# Side-chain chemistry of a minibinder against translation initiation factor 2 subunit beta

A protein surface that mixes hydrophobic and charged groups poses a double problem: a binder must shield the former from water without burying the latter unpaired. The N-terminal helix of translation initiation factor 2 subunit beta from Thermoprotei presented such a surface, with leucines and tyrosines lying among acidic and basic side chains. Every structure and outcome described here came from computational prediction, and none from an assay.

Target sequence: MSSEKEYVEMLDRLYSKLPEKGRKEGTQSLPNMIILNIGNTTIIRNFAEYCDRIRREDKICMKYLLKELAAPGNVDDKGELVIQGKFSSQVINTLMERFLKAYVECSTCKSLDTILKKEKKSWYIVCLACGAQTPVKPL

Starting binder: SPELERRMRRFLREFERFVSEVEREIEENGGEINLEEFFRVLRPFMREFRRLKEEEEREAAAQ

This is the structural model for those sequences.
């Protein structure tokens, strides 16, 4: 119990010092994530809405984020992501920005107006703005 | 177990050193840091912590 609190506090300390990159060109229309720390839990209240805006299943967004945080979590029936551990908004925003670049952003025209196409063993980003299709590694 | 507790304490010390080193680097470079390199080094720490916690939970469940 105390070892987990110590670890999470060090992570929060670390991420609070990183450059502010929560605001990026390429996220123009996306809602800001509403991130709350309650006890030893981090909650993203509008997680499902955020995922819907980028046309991604919340399970996929969650899988990426939880893997990068090395923490368990779940999306509840209100569409909120509940993560075990206290993580700063800076940590969460940084990781979601990386997700956007890896699994949402069209590498050709940089539009976020894309969908994810799954065909058997292969995943592709399909850009609705320019039509490009870019293979990505399945999660 | 005393062994697992020792491993956890050693991990936390090493992680704190990493955190302090990053904080110093950021301060010395005016907030600039290579984020790709940062995450490359951070992720093994996060995985190791998860592994240690899983071992603690297994020990607790066996008692």

The 63-residue binder comprised two helices joined by a loop. Each candidate carried a few replacements and was compared with the template, the best design up to that point. Residues belong to the binder unless identified as the target's.

## The surface around target L14

The first candidate was R9→N/V19→M. Both positions lay in helix 1, where R9 had no steady partner and V19 rested against target L14. The candidate underperformed in silico and could not be placed reliably on the target. Methionine may have fitted poorly in the space valine occupied, although its effect was not separated from that of N9.

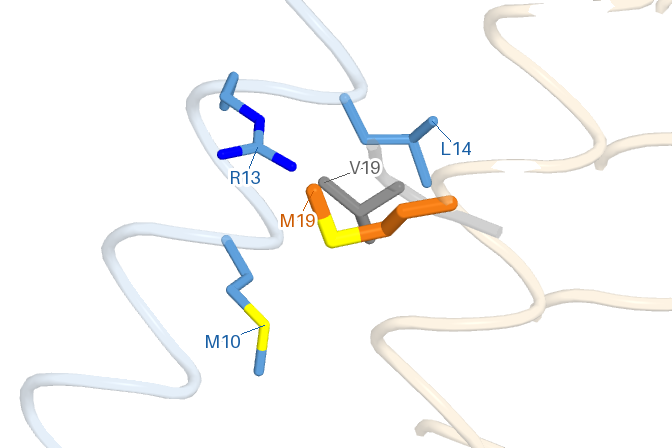
V19→M beside target M10, R13 and L14, with the old side chain in gray, the new one in orange and target residues in blue. These views use one predicted model apiece and draw its polar contacts as dashes; the description keeps to bonds found in a majority of the models.

In M8→E/E23→D/R43→K, the original M8 touched target S3, E23 lay against target K17 and formed a salt bridge with target R13, and R43 in helix 2 had no regular contact. Predicted binding was essentially unchanged, and the template was kept. D23 paired with both basic residues and K43 with target E68, but E8 only grazed target S3, and S20 lost its hydrogen bond to target R13. Gains and losses plausibly cancelled.

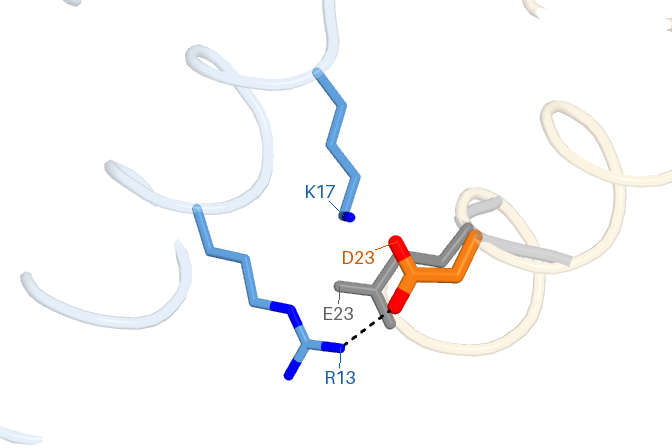
E23→D with target R13 and K17, the old binder superimposed on the new pose.

E16→D/V19→A/F38→W altered residues that covered target M10, target L14, and target L14 and L18, respectively. The result was a poorer predicted binder with no dependable binding geometry. Shortening two side chains while enlarging another may have spoiled the fit around these hydrophobic residues.

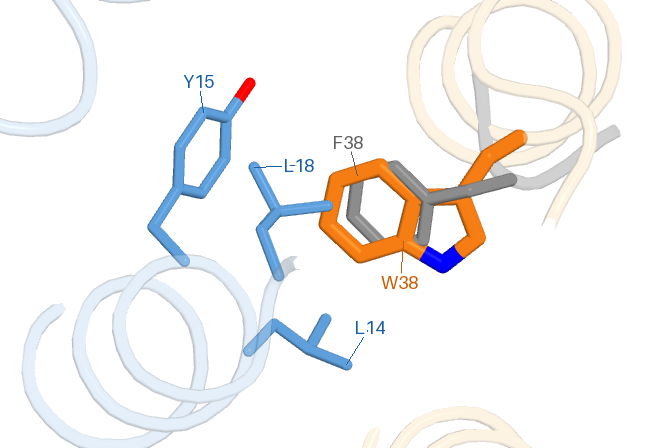
F38→W with target L14, Y15 and L18.

F38→L/R50→E changed the same phenylalanine in helix 2, along with an arginine that then lacked a stable contact. The predicted effect was neutral, so the starting design remained the template. The binder shifted, leaving L38 at the margin of target L18 while L42 reached target L14. An aromatic ring at position 38 thus appeared dispensable, perhaps because a neighbour could compensate.

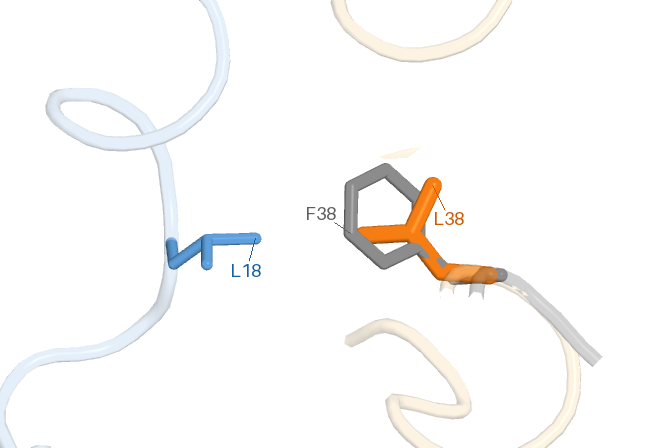
F38→L with target L18, the old binder superimposed on the new pose.

## The two ends of the target helix

L12→N/L35→E/F38→V spanned the site. L12 in helix 1 had contacted target S3, Y7 and M10; in helix 2, L35 had brushed target L18 and F38 had covered target L14 and L18. This candidate outperformed the template in silico by a wide margin and replaced it.

N12 formed hydrogen bonds to target E6 and the backbone of target S3 while still touching target M10. E35 lay against target P19 and formed a salt bridge with target R98, and V38 retained contact with target L14. Elsewhere, E16 paired with target R13, F39 reached target L18 and L42 reached target L11. Polar anchors at either end may have seated the hydrophobic middle more closely, but no single replacement could be credited.

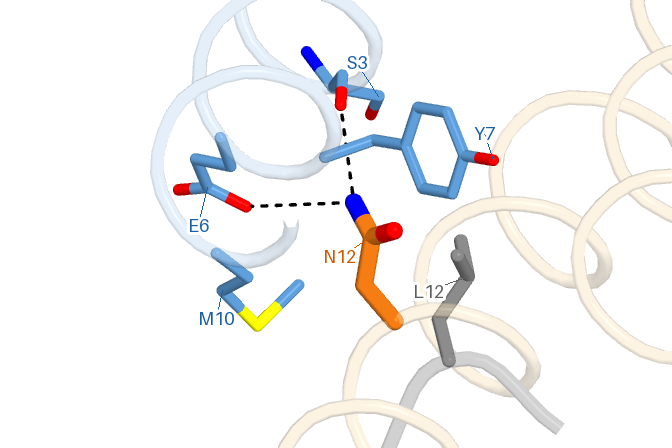
L12→N with target S3, E6, Y7 and M10.

## Helix 2 and the patch around target L69

E35→I/M46→E exchanged the partner of target P19 and R98, together with a methionine nestled among target L11, L69 and F87. The predicted effect was strongly negative, and no trustworthy complex emerged. Isoleucine could not maintain a salt bridge, and glutamate would be costly to bury among hydrocarbons; either might have explained the decline.

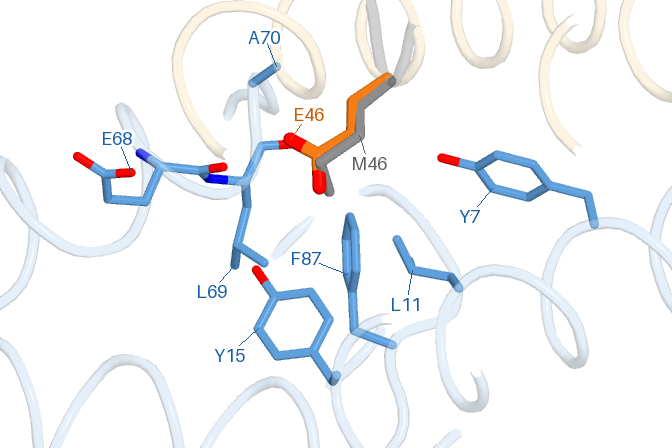
M46→E overlaid on the earlier pose, with target Y7, L11, Y15, E68, L69, A70 and F87.

M46→I/R50→Q altered that methionine again, as well as R50, which in this template lay along target A71 and P72. The candidate was expected to be a much weaker binder, and its placement was uncertain. Hydrophobicity alone may not have sufficed at position 46, since branched isoleucine lacks methionine's reach and flexibility, but losing the arginine could equally have been responsible.

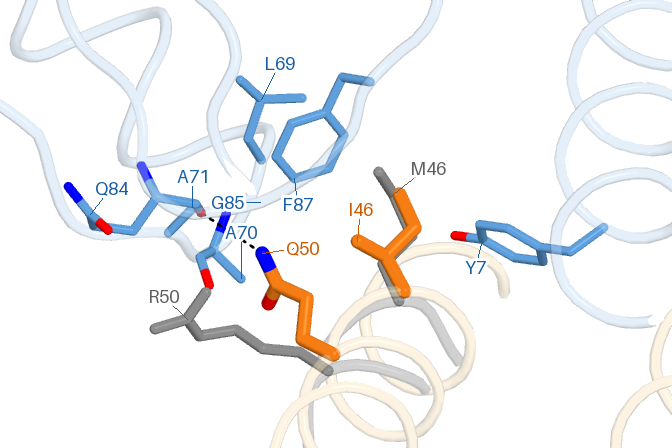
M46→I/R50→Q with target Y7, L69, A70, A71, Q84, G85 and F87.

R50→N/E57→L combined a different replacement of that arginine with one of E57, a hydrogen-bond partner of target N40. It was predicted to weaken binding greatly. N50 made a hydrogen bond to the backbone of target A70, but the packing against target A71 and P72 was gone, and L57 found no partner. A short amide probably could not cover the target loop as arginine had, though the change at position 57 confounded this reading.

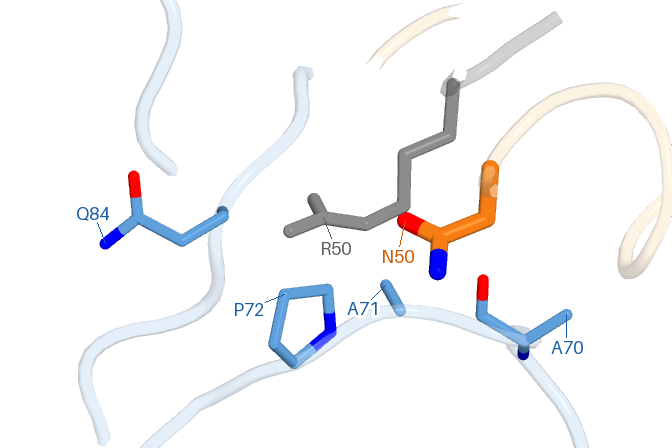
R50→N with target A70, A71, P72 and Q84.

## The target's N-terminus and tyrosines

M8→S/F18→I affected two helix 1 residues, the first in contact with target S3 and the second only skimming target L14. The candidate was a far poorer predicted binder and had no well-defined position on the target. Such modest contacts did not readily explain the loss; the large side chains may also have supported the binder's own fold.

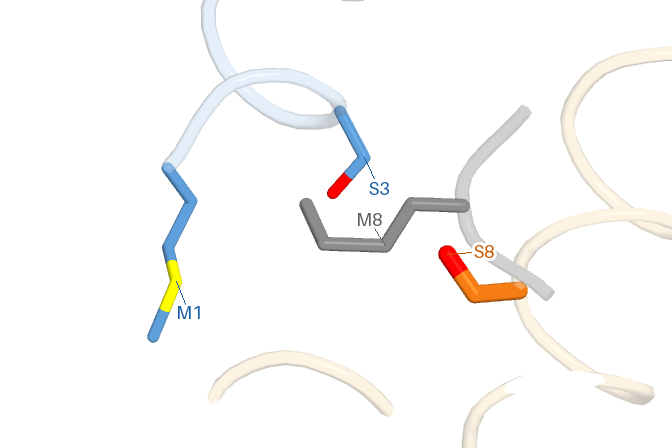
M8→S with target M1 and S3.

In E32→S/F49→Y, the loop residue E32 had lightly touched target P19 and K21, while F49 in helix 2 had leaned on target E4 and Y7. The pair underperformed severely in silico. Y49 kept the same neighbours and E35 gained a salt bridge to target K21, but S32 was disengaged. N12 also lost its bond to the backbone of target S3, and I33 left target P19. The added hydroxyl or the altered loop may have disturbed both ends of the interface.

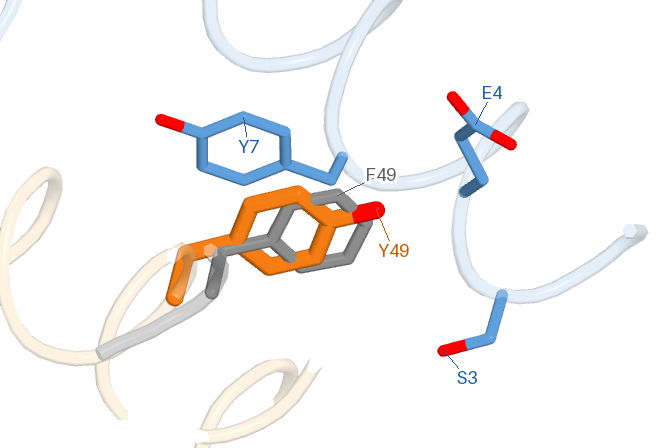
F49→Y with target S3, E4 and Y7.

F11→N/F39→W replaced one ring set against target Y7 and another set against target Y15, L18 and R98. Predicted binding weakened sharply, leaving no reliable arrangement to inspect. Asparagine would have offered little hydrophobic cover, and tryptophan may have been too bulky for its site.

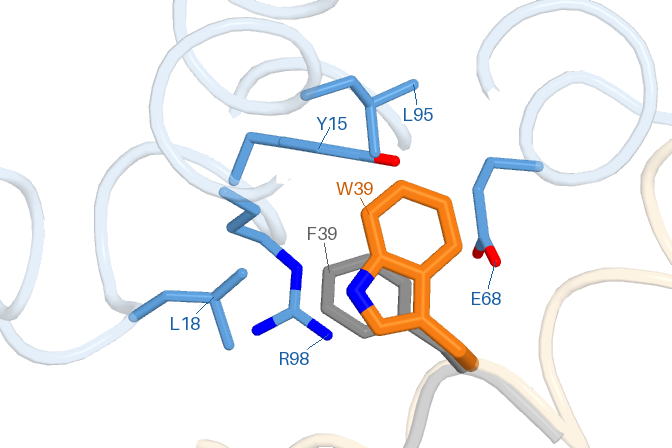
F39→W overlaid on the earlier pose, with target Y15, L18, E68, L95 and R98.

R9→Y/F49→K involved an arginine at the fringe of target S3 and the phenylalanine beside target E4 and Y7. Its predicted effect was large and negative, and the binding mode was unresolved. Although lysine could in principle have paired with target E4, it was probably a poor substitute for a ring against target Y7. A contribution from Y9 could not be excluded.

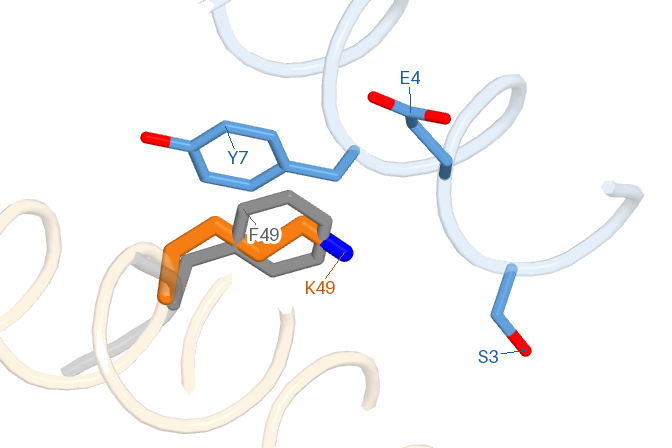
F49→K overlaid on the earlier pose, with target S3, E4 and Y7.

## The rim of the interface

E3→R/E5→M changed two glutamates near the start of helix 1, neither in steady contact with the target. The candidate was a better predicted binder and became the template. The new residues were likewise unengaged, although V19 gained contact with target R13 and R43 with target A70. Direct contacts at the replaced positions therefore gave no explanation. Less negative charge near the acidic start of the target helix may have helped.

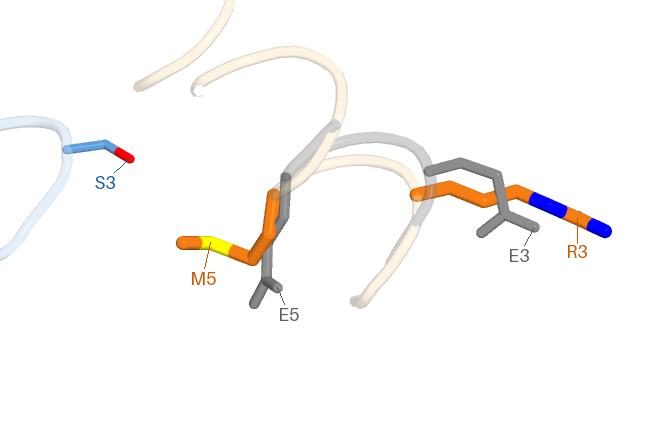
E3→R/E5→M with target S3.

E48→R/K53→V lay in helix 2, where E48 had no consistent partner and K53 formed a salt bridge with target E4. These replacements were predicted to strengthen binding, and both were carried forward. R48 remained free, V53 settled against target N40, and E57 lost its hydrogen bond to that residue. Neither lost polar contact seemed essential, which pointed towards R50 as the costlier loss in R50→N/E57→L. The gain could have reflected new packing, altered charge or both.

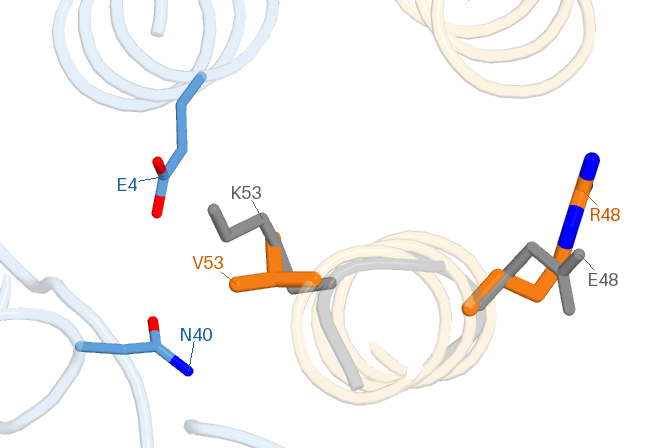
E48→R/K53→V with target E4 and N40.

## The centre around target L11

F39→R/L42→R placed arginines where F39 had met target Y15, L18 and R98 and where L42 had met target L11, L14 and Y15. The candidate was expected to be a far weaker binder, and no credible docked structure resulted. Burying two positive charges, one of them near target R98, was the likely penalty.

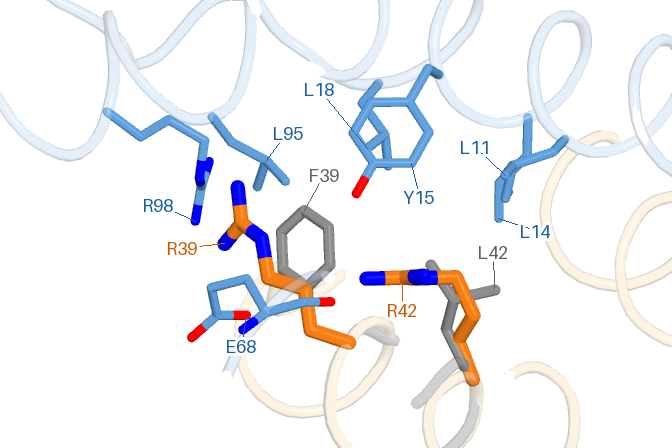
F39→R/L42→R overlaid on the earlier pose, with target L11, L14, Y15, L18, E68, L95 and R98.

F15→V/E35→A/R43→H altered the ring spanning target Y7, M10 and L11 and the residues then forming salt bridges with target R98 and E68. It greatly underperformed in silico, with no settled orientation on the target. Reduced hydrophobic cover and the removal of two charge pairs were all plausible causes, but their shares could not be distinguished.

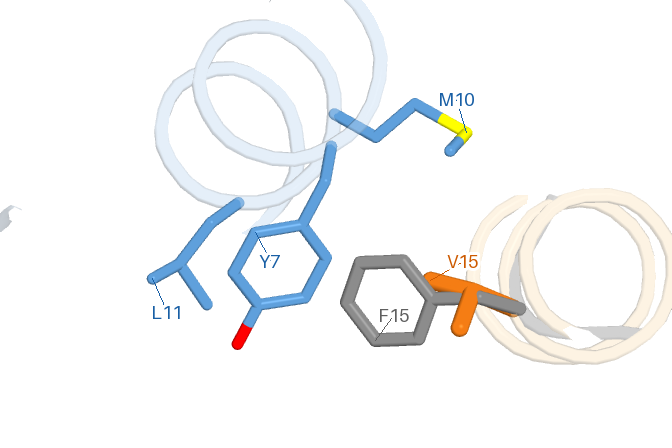
F15→V overlaid on the earlier pose, with target Y7, M10 and L11.

## The interface as a whole

The best design combined E3→R/E5→M/L12→N/L35→E/F38→V/E48→R/K53→V. It was a far better predicted binder than the starting design, and its interface was modelled with confidence.

Final sequence: SPRLMRRMRRFNREFERFVSEVEREIEENGGEINEEEVFRVLRPFMRRFRRLVEEEEREAAAQ

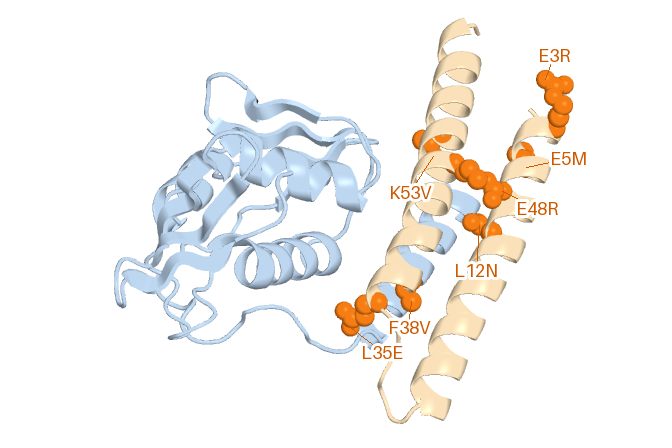
The final complex, with the target in pale blue, the binder in pale orange and side chains that differ from the start as orange spheres.

The predictions favored a hydrophobic centre in which F11, F15 and F49 surrounded target Y7, while V19, F39 and L42 covered the target's leucines and Y15. A flexible M46 extended this surface to target L69 and F87. Around it they favored matched polar groups: an amide at position 12 for target S3 and E6, acids at 16 and 23 for target R13, an acid at 35 for target R98, a base at 43 for target E68, and a long arginine at 50 along target A70 to P72.

Candidates that put charge into the centre, or resized its side chains, generally fared worse in silico, although position 38 accepted smaller aliphatic residues. The rim allowed more freedom, including fewer glutamates at positions 3, 5 and 48 and a valine at 53. Because replacements were always made in groups, these preferences applied more securely to combinations than to any single residue.